Replacing residues in an antibody Fv against a DsrE family protein

A phenylalanine, flanked by an arginine and a glycine, was the lone aromatic residue in a largely charged site on the target, a DsrE family protein from a Nitrospirota bacterium. Every structure and outcome here came from computer prediction, with no assay behind it.

Target: MKNILLVIDGPPDGKTAEKLRMGVGLTLDDGNKVSALLIDEGVFTASGLAREDRPDRPAWYEIDKHLEIFGDLNIDLIAHEPSVRGRDLRLDRFGIRLAVDKEVSLLLENADIVIT

Starting Fv: VH: DVQLQESGPSLVKPSQTLSLTCSVTGDSIAYQTWSWIRKFPGNRLEYMGYVRSSGNAYYNPSLKSRISITRDTSKNQYYLDLNSVTTEDTATYYCANYNLDYWGQGTLVTVSA VL: DIVLTQSPATLSVTPGNSVSLSCRASQSILISLHWYQQKSHESPRLLIKAAEILESGIPSRFSGSGSGTDFTLSINSVETEDFGMYFCQQNFFKPWTFGGGTKLEIK

Computed backbone of the complex, before any changes:
Amino acid sequence: MKNILLVIDGPPDGKTAEKLRMGVGLTLDDGNKVSALLIDEGVFTASGLAREDRPDRPAWYEIDKHLEIFGDLNIDLIAHEPSVRGRDLRLDRFGIRLAVDKEVSLLLENADIVIT
Amino acid sequence: DVQLQESGPSLVKPSQTLSLTCSVTGDSIAYQTWSWIRKFPGNRLEYMGYVRSSGNAYYNPSLKSRISITRDTSKNQYYLDLNSVTTEDTATYYCANYNLDYWGQGTLVTVSA
Amino acid sequence: DIVLTQSPATLSVTPGNSVSLSCRASQSILISLHWYQQKSHESPRLLIKAAEILESGIPSRFSGSGSGTDFTLSINSVETEDFGMYFCQQNFFKPWTFGGGTKLEIK
Repeated sequence: MKNILLVIDGPPDGKTAEKLRMGVGLTLDDGNKVSALLIDEGVFTASGLAREDRPDRPAWYEIDKHLEIFGDLNIDLIAHEPSVRGRDLRLDRFGIRLAVDKEVSLLLENADIVIT
Repeated sequence: DVQLQESGPSLVKPSQTLSLTCSVTGDSIAYQTWSWIRKFPGNRLEYMGYVRSSGNAYYNPSLKSRISITRDTSKNQYYLDLNSVTTEDTATYYCANYNLDYWGQGTLVTVSA
Repeated sequence: DIVLTQSPATLSVTPGNSVSLSCRASQSILISLHWYQQKSHESPRLLIKAAEILESGIPSRFSGSGSGTDFTLSINSVETEDFGMYFCQQNFFKPWTFGGGTKLEIK
């Protein structure tokens, strides 16, 4: 079993949707343990605020679809706690674990594969 | 400040459904994920599951077809239903947030004939 | 499921002395190990998150260490209000699991 870390550091767009789709595929194919780390602008990916700001974009539909599947497949959603706090974001409907700087460093160091 | 309060019957007979309510004040439940946990006699804790903002839930496989966690955002409440209970389901039941840093006071439910 | 094994089951201590509580995971959970205190008739209280991060409002005599499979909660100069149950909890693999607990009691 490989620990795979998806790093999402950009806004919730088509690129983000593609990373989430990849994470689902990696979990289904070989029983890998996949985690998604939302950091910097990536913290908007699971925020109700970000969804409110962009209600009619196709990328948002794909993002919501894959985040829902994450819950079903036991793929962890992890947000960099300082990035969330610095943006005054409210946690949204997908469940999210907050990680301090040291935990983010350890996640990066201990992943077998990091996808940026 | 967010506060959680469990309510429901303290005594349930075997084979019946145990039903509990968590009332949340200080925030809307619509946008967050909310948990149920129980503590058995003998100090064993078990994470039971959560309900997401979408209304979809995760359940501990040990409780699989017996458990249901639902919510009513208009009442700002979420619920635990545990079917076909036995005396082994006697426990103190807690509601909590997803990250388990806010807990209700707990409610003891005894399953006895 | 990840098994968290806490030892000792009971730890007797005279106030003022220091203690260490152990939690061992059946496989690596990195630093996704959290420590809770539960006193009689109270709800669990989060003490330490992510193995070593002290929760706001928790006295500095509490500290945590460890990564991977072996974790330690330390209490420097135990006070009378510290007696009670201590649980470790992991949220790295679902289902999330708790340790069996350590009872800290007065000697």

Numbering runs sequentially along each chain. Binder residues carry VH or VL, and unlabelled residues are the target's. Each candidate was built on the running best, initially the starting Fv.

1. VL S32→D and VL F93→W changed CDR-L1 and CDR-L3. The serine had grazed R97, and the phenylalanine had rested on M1 and K33. The candidate was predicted to fall far below the running best. No reliable pose emerged, so neither the added charge nor the larger ring could be singled out.

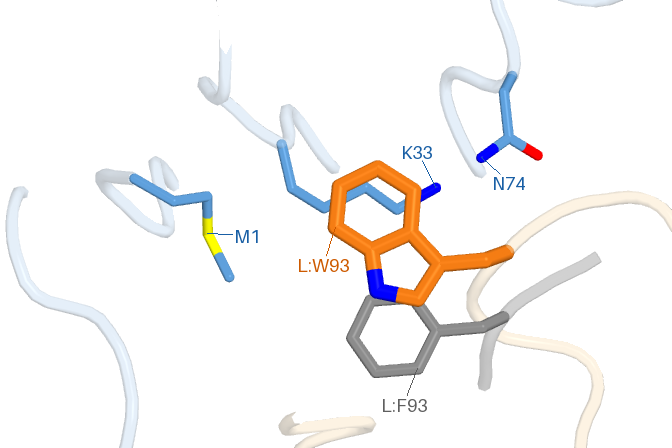
VL F93→W near M1, K33 and N74, with the old side chain gray, the new one orange and target residues blue. Only one of the repeated predictions is pictured each time, with dashes for its possible hydrogen bonds; the text counts only contacts that most of the models share.

2. VH Y98→F removed a hydroxyl from a CDR-H3 ring lying on G95 and I96, while VL N91→D charged a side chain that had brushed R97. Versus the running best, the pair was predicted to bind worse. VH F98 kept only G95, and VL D91 gained packing, a salt bridge and a backbone hydrogen bond with R97. Possibly the salt bridge did not repay the cost of stripping water from the carboxylate.

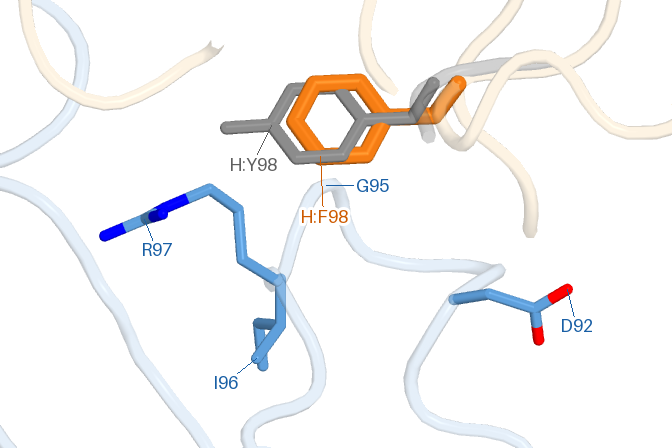
VH Y98→F beside D92, G95, I96 and R97.

3. VH Y98→F returned, now with VH Y31→D in CDR-H1. The former tyrosine had covered G95 and I96; the latter had leaned on R90 and shared a backbone hydrogen bond with R93. With these replacements, the complex was expected to form more readily, and this became the running best. The pose shifted: VH F98 kept G95 and I96, VH D31 only skimmed D92 and R93, and VH Q32 gained a hydrogen bond to R90. An acid plausibly suited this arginine-rich stretch. Since VH F98 also appeared in candidate 2, the accompanying replacement evidently mattered.

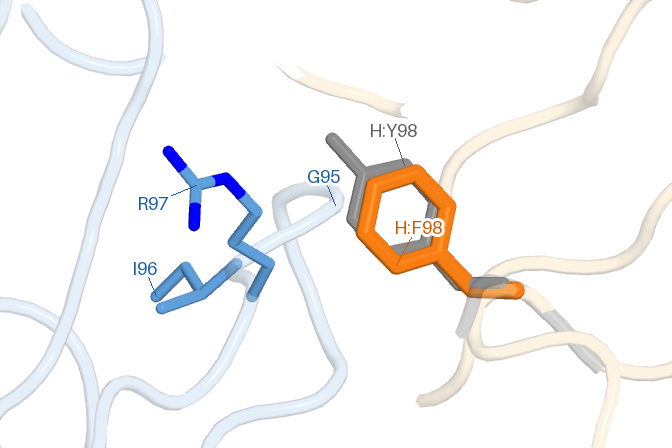
VH Y98→F with G95, I96 and R97.

4. Next came VH R52→N and VL L30→F. The CDR-H2 arginine had formed salt bridges with E68 and D72, hydrogen-bonded to the G71 backbone and lain against G71 and F94. The leucine had touched L106, L107 and N110. The candidate was predicted to underperform the running best by a wide margin. In a shifted pose, VH N52 made no lasting contact and VL F30 traded L106 for N3. Asparagine was probably too short and polar to cover F94.

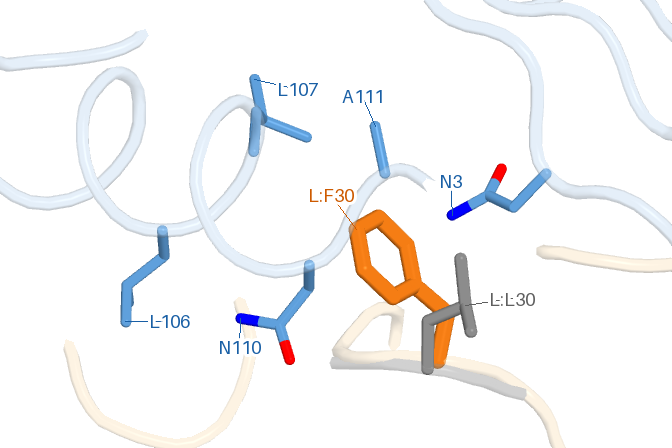
VL L30→F near N3, L106, L107, N110 and A111, with the old binder laid onto the new pose.

5. VH R52→N again replaced the arginine spanning E68, G71, D72 and F94, this time with VH N99→L, where the asparagine had hardly reached I96. Predicted binding was far worse than for the running best, and the model could not place the Fv confidently. The shared replacement made VH N52 the main suspect, though it was never tried alone.

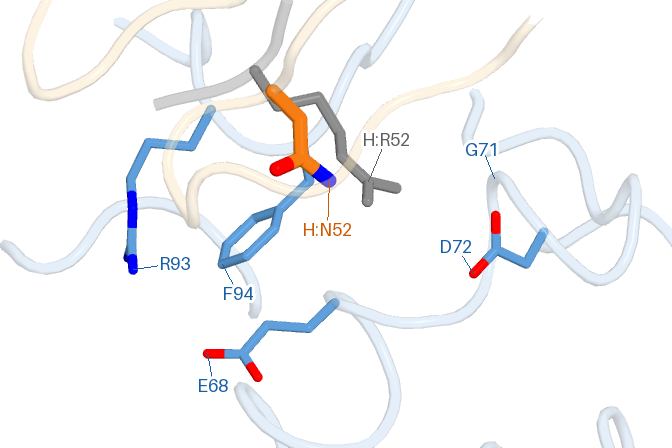
VH R52→N with E68, G71, D72, R93 and F94.

6. This candidate combined VH Q32→G, VH S53→A, VL S32→A and VL F93→Q. VH Q32 had hydrogen-bonded to R90 and touched D92, while VH S53 had packed against R93 and bonded to its backbone. VL S32 had hydrogen-bonded to E103, and VL F93 had rested on K33. The complex was expected to form more readily, and all four were carried forward. VH A53 kept the packing and the backbone-to-backbone bond with R93; the other three made only glancing contact. VH F98 gained D92, and VL N91 a backbone hydrogen bond to R97. Smaller side chains may have let the loops settle closer.

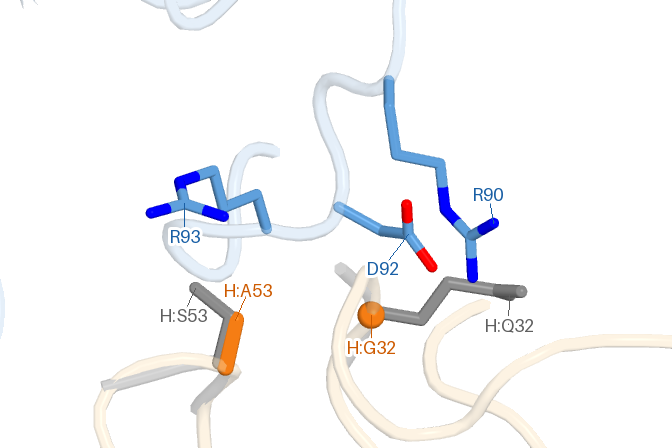
VH Q32→G and VH S53→A beside R90, D92 and R93.

7. VH D31→P replaced an aspartate now packed and backbone-bonded to R90, and VH R52→L replaced the arginine reaching E68, G71, D72 and F94. The pair was predicted to underperform the running best. VH P31 made a backbone bond with R93 instead, VH L52 kept only F94, and VH S54 and VH N56 lost their hydrogen bonds to E68. Weaker polar contact in either loop could have been responsible.

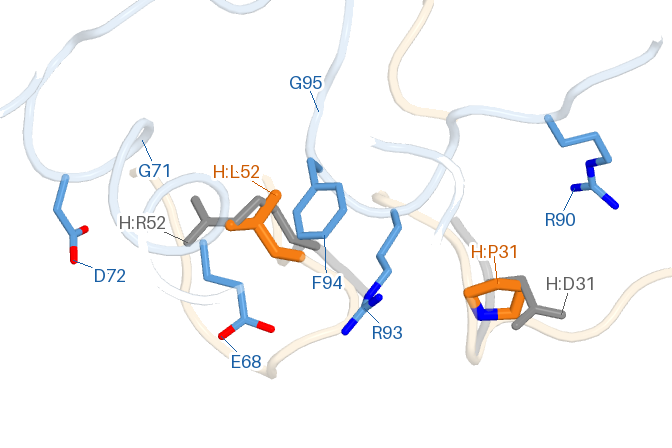
VH R52→L and VH D31→P with E68, G71, D72, R90, R93, F94 and G95.

8. VH F98→I removed the ring covering D92, G95, I96 and R97, and VL E52→W removed a CDR-L2 salt bridge with K102. Versus the running best, this candidate was predicted to bind far worse. VH I98 merely grazed D92, as VL W52 did K102. A branched side chain probably could not lie across the glycine loop like a flat ring, though the lost charge pair may also have counted.

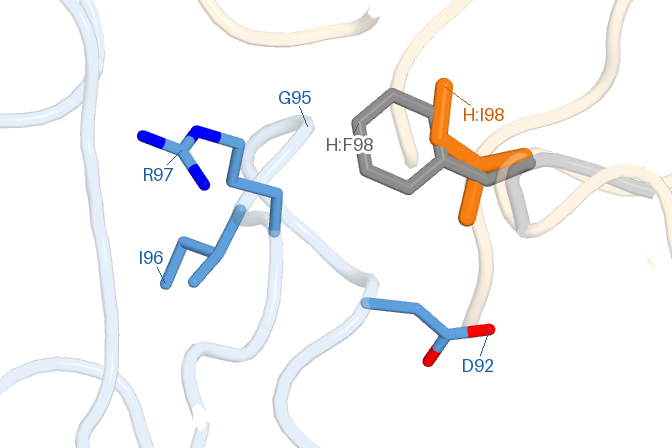
VH F98→I beside D92, G95, I96 and R97.

9. VH N99→Y enlarged a CDR-H3 residue with no persistent contact, and VL I53→V shortened one resting on V100. The complex was expected to form more readily, making this the running best. VH Y99 hydrogen-bonded to the backbone of D92 and I96 and packed against D92, R97 and L98. VL V53 only brushed V100, and framework residue VL K49 regained a salt bridge with E81. Tyrosine, offering both a ring and a hydroxyl, seemed the likelier contributor.

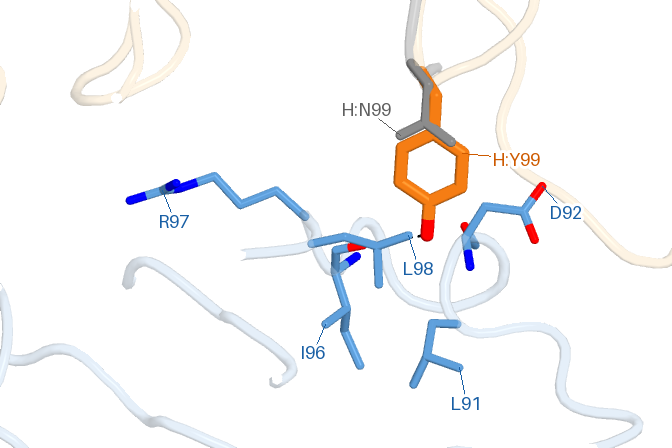
VH N99→Y among L91, D92, I96, R97 and L98.

10. VH D31→G removed a side chain that lay on R90 and now formed a salt bridge with R93. VL A32→Y enlarged one just within reach of R97 and E103. The candidate was predicted to trail the running best by far. VH G31 kept only the backbone bond to R90. VL Y32 hydrogen-bonded to R97 and packed against R97 and L107, but VH F98 lost I96 and VL L30 lost L107. The ring may have crowded its neighbours, on top of the lost charge pair.

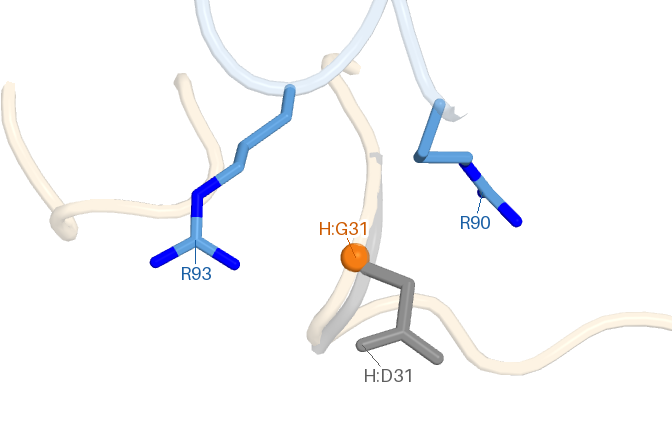
VH D31→G with R90 and R93.

11. Here VH T33→S, VH F98→T, VL L30→F and VL A32→R came together. VH T33 had hydrogen-bonded to the D92 backbone, and VH F98 had covered D92, G95 and I96. VL L30 had touched L106, L107 and N110, while VL A32 had skimmed R97 and E103. Predicted binding was far worse than for the running best, with no dependable pose. Losing the VH ring and putting an arginine near R97 were both plausible causes.

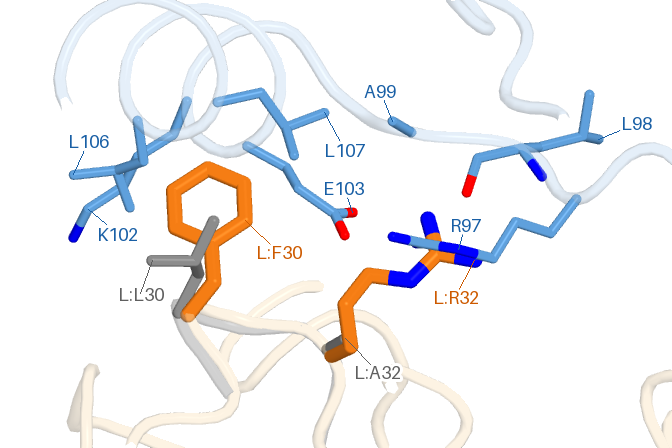
VL L30→F and VL A32→R near R97, L98, A99, K102, E103, L106 and L107, with the variant laid onto the earlier design's pose.

12. This set comprised VH T33→L, VH Y58→W, VL I31→Y and VL A32→D. The threonine had bonded to the D92 backbone and the tyrosine had rested on N74. The isoleucine had lain along K102, E103 and L106, with the alanine close to R97 and E103. The complex was expected to form far less readily, and its pose was uncertain. VL D32 had also appeared in candidate 1, hinting at repulsion from E103, but the added bulk elsewhere could equally have been the cause.

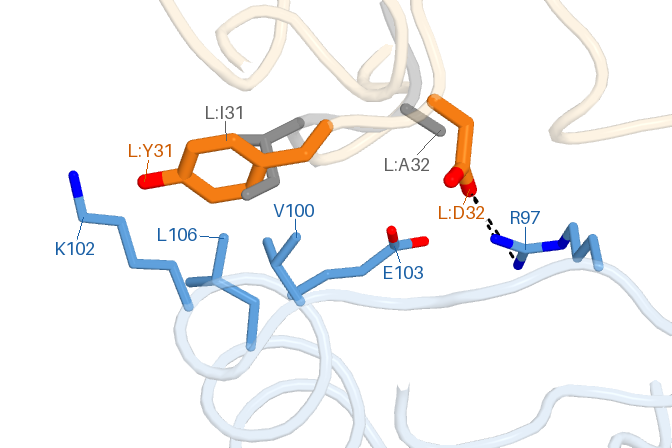
VL I31→Y and VL A32→D with R97, V100, K102, E103 and L106.

13. VH D27→M and VH D31→E altered the acids paired with R90 and R93, respectively. The candidate was predicted to underperform the running best. VH M27 touched R90 without a charge pair, while VH E31 kept the R93 salt bridge but let go of R90. VH Y99 also lost its bond to D92. A looser hold on R90 was a reasonable explanation.

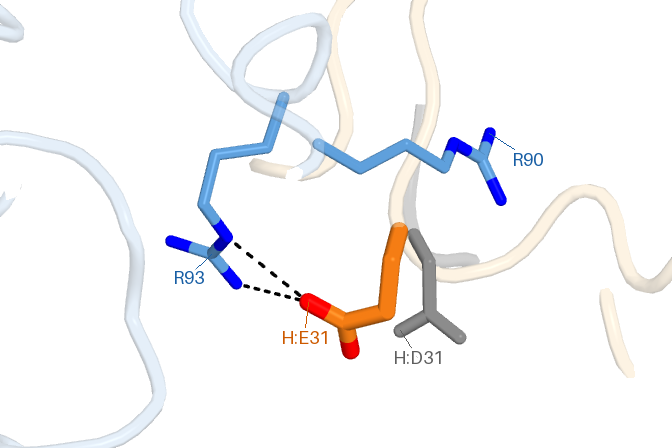
VH D31→E beside R90 and R93.

14. VH D31→Y and VH G32→R were joined by VL E52→D and VL N91→S. The aspartate had engaged R90 and R93, and the glycine had grazed R90, D92 and R93. The glutamate had paired with K102, and the asparagine had made a backbone bond to R97. Versus the running best, the set was predicted to bind far worse. VH R32 formed a salt bridge with D92 but sat close to the like-charged R90, which lost its pairing with VH D27. The other three barely reached the target. A more positive CDR-H1 probably suited this patch poorly.

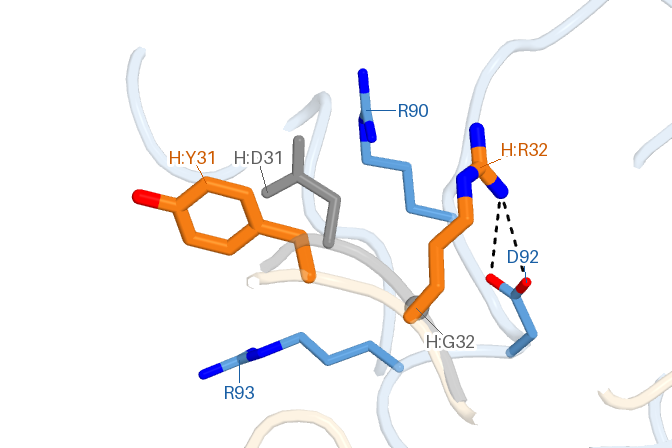
VH G32→R and VH D31→Y with R90, D92 and R93.

15. VL V53→I and VL Q93→A changed residues that only brushed V100 and K33, respectively. The complex was expected to form about as readily, so the running best stood. VL I53 packed against V100 again, and VL A93 had no lasting contact. Both positions looked tolerant, which supported VH Y99 as the source of candidate 9's gain.

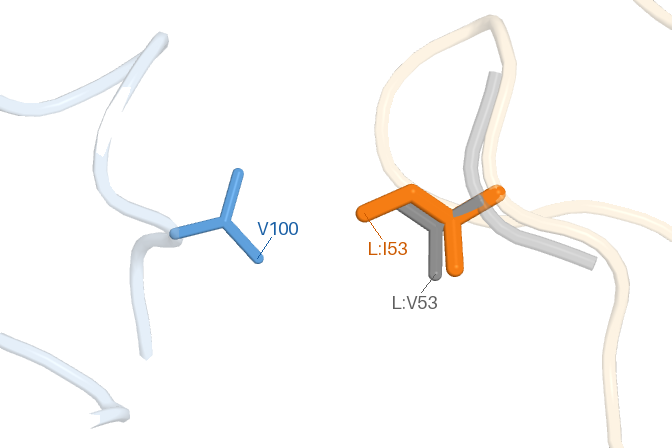
VL V53→I beside V100.

16. VL E52→D shortened the acid paired with K102, and VL K94→R replaced a lysine that scarcely reached N74. The candidate was predicted to roughly match the running best and was not kept. VL D52 preserved the salt bridge, and VL R94 hydrogen-bonded to the backbone of G71 and L73. Both kept their charge, and the new bonds may simply have replaced bonds to water.

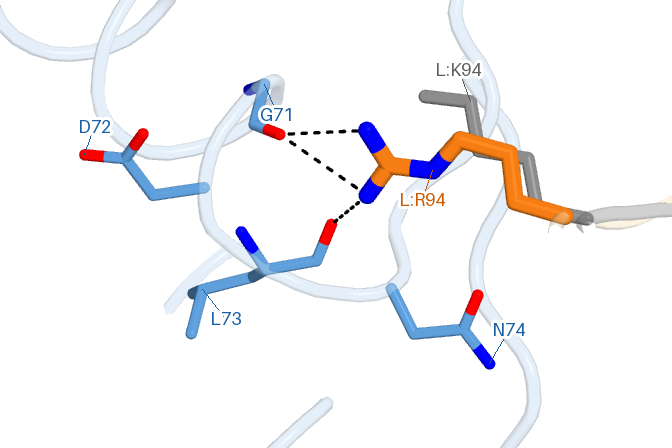
VL K94→R with G71, D72, L73 and N74.

17. VH G32→E added a side chain where glycine had skimmed R90, D92 and R93, and VH F98→Y restored the hydroxyl to the ring on D92, G95 and I96. Predicted binding was far worse than for the running best. VH E32 paired with R90 but sat near the like-charged D92. VH Y98 kept its packing and bonded to the G95 backbone, while VH Y99 lost its D92 bond and R97 contact. As in candidate 14, a long, charged residue at VH 32 seemed unable to suit R90 and D92 together.

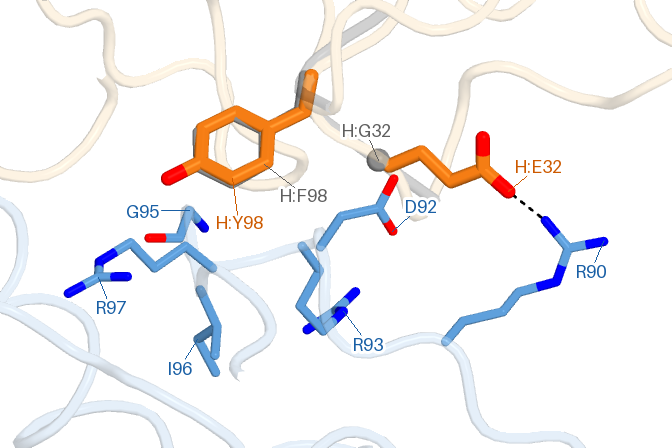
VH F98→Y and VH G32→E with R90, D92, R93, G95, I96 and R97.

18. VH R52→I replaced the arginine spanning E68, G71, D72 and F94, and VH Y99→L replaced the tyrosine contacting D92, I96, R97 and L98. The complex was expected to form about as readily, leaving the running best in place. VH I52 packed against E68 and F94, VH L99 made only faint contacts, and VH T33 gained packing and a hydrogen bond with G95. The contacts did not explain why so many losses cost so little, but neither the arginine's salt bridges nor the tyrosine appeared indispensable.

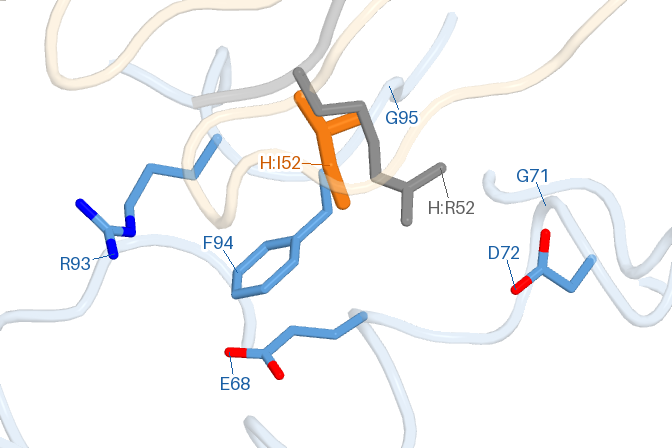
VH R52→I with E68, G71, D72, R93, F94 and G95.

The best design overall was candidate 9, predicted to bind far better than the start, with a confidently modelled interface. It carried VH Y31→D, VH Q32→G, VH S53→A, VH Y98→F, VH N99→Y, VL S32→A, VL I53→V and VL F93→Q.

Final Fv: VH: DVQLQESGPSLVKPSQTLSLTCSVTGDSIADGTWSWIRKFPGNRLEYMGYVRASGNAYYNPSLKSRISITRDTSKNQYYLDLNSVTTEDTATYYCANFYLDYWGQGTLVTVSA VL: DIVLTQSPATLSVTPGNSVSLSCRASQSILIALHWYQQKSHESPRLLIKAAEVLESGIPSRFSGSGSGTDFTLSINSVETEDFGMYFCQQNFQKPWTFGGGTKLEIK

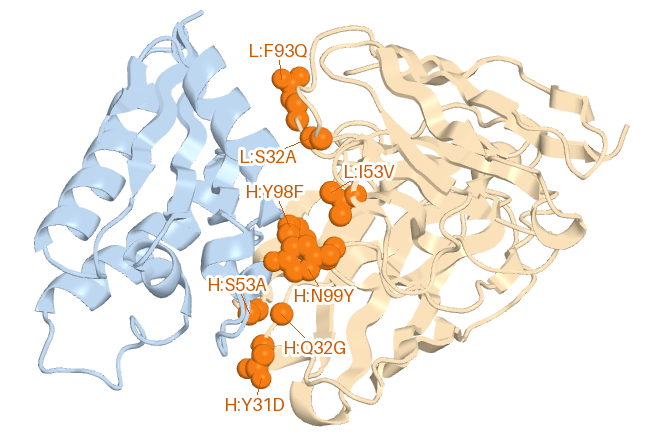
The whole final complex, with the target pale blue, the binder pale orange and side chains that differ from the start as orange spheres.

Although replacements were never tried singly, the predictions favored an interface centred on the target's R90 to L98 stretch. They favored aspartates at VH 27 and VH 31 for R90 and R93, phenylalanine at VH 98 across G95 and I96, and tyrosine at VH 99 reaching the exposed backbone. At VH 52 they favored covering F94, with arginine also pairing with E68 and D72; isoleucine was tolerated in one combination. Aliphatic residues at VL 30 and VL 31 lay along the L106 helix, and either acid at VL 52 could meet K102.

The predictions also favored small, neutral residues at VH 32 and VL 32, each facing a mix of target charges. The choices to avoid, on this evidence, were charged or aromatic side chains at those two positions, asparagine at VH 52, and loss of the ring at VH 98.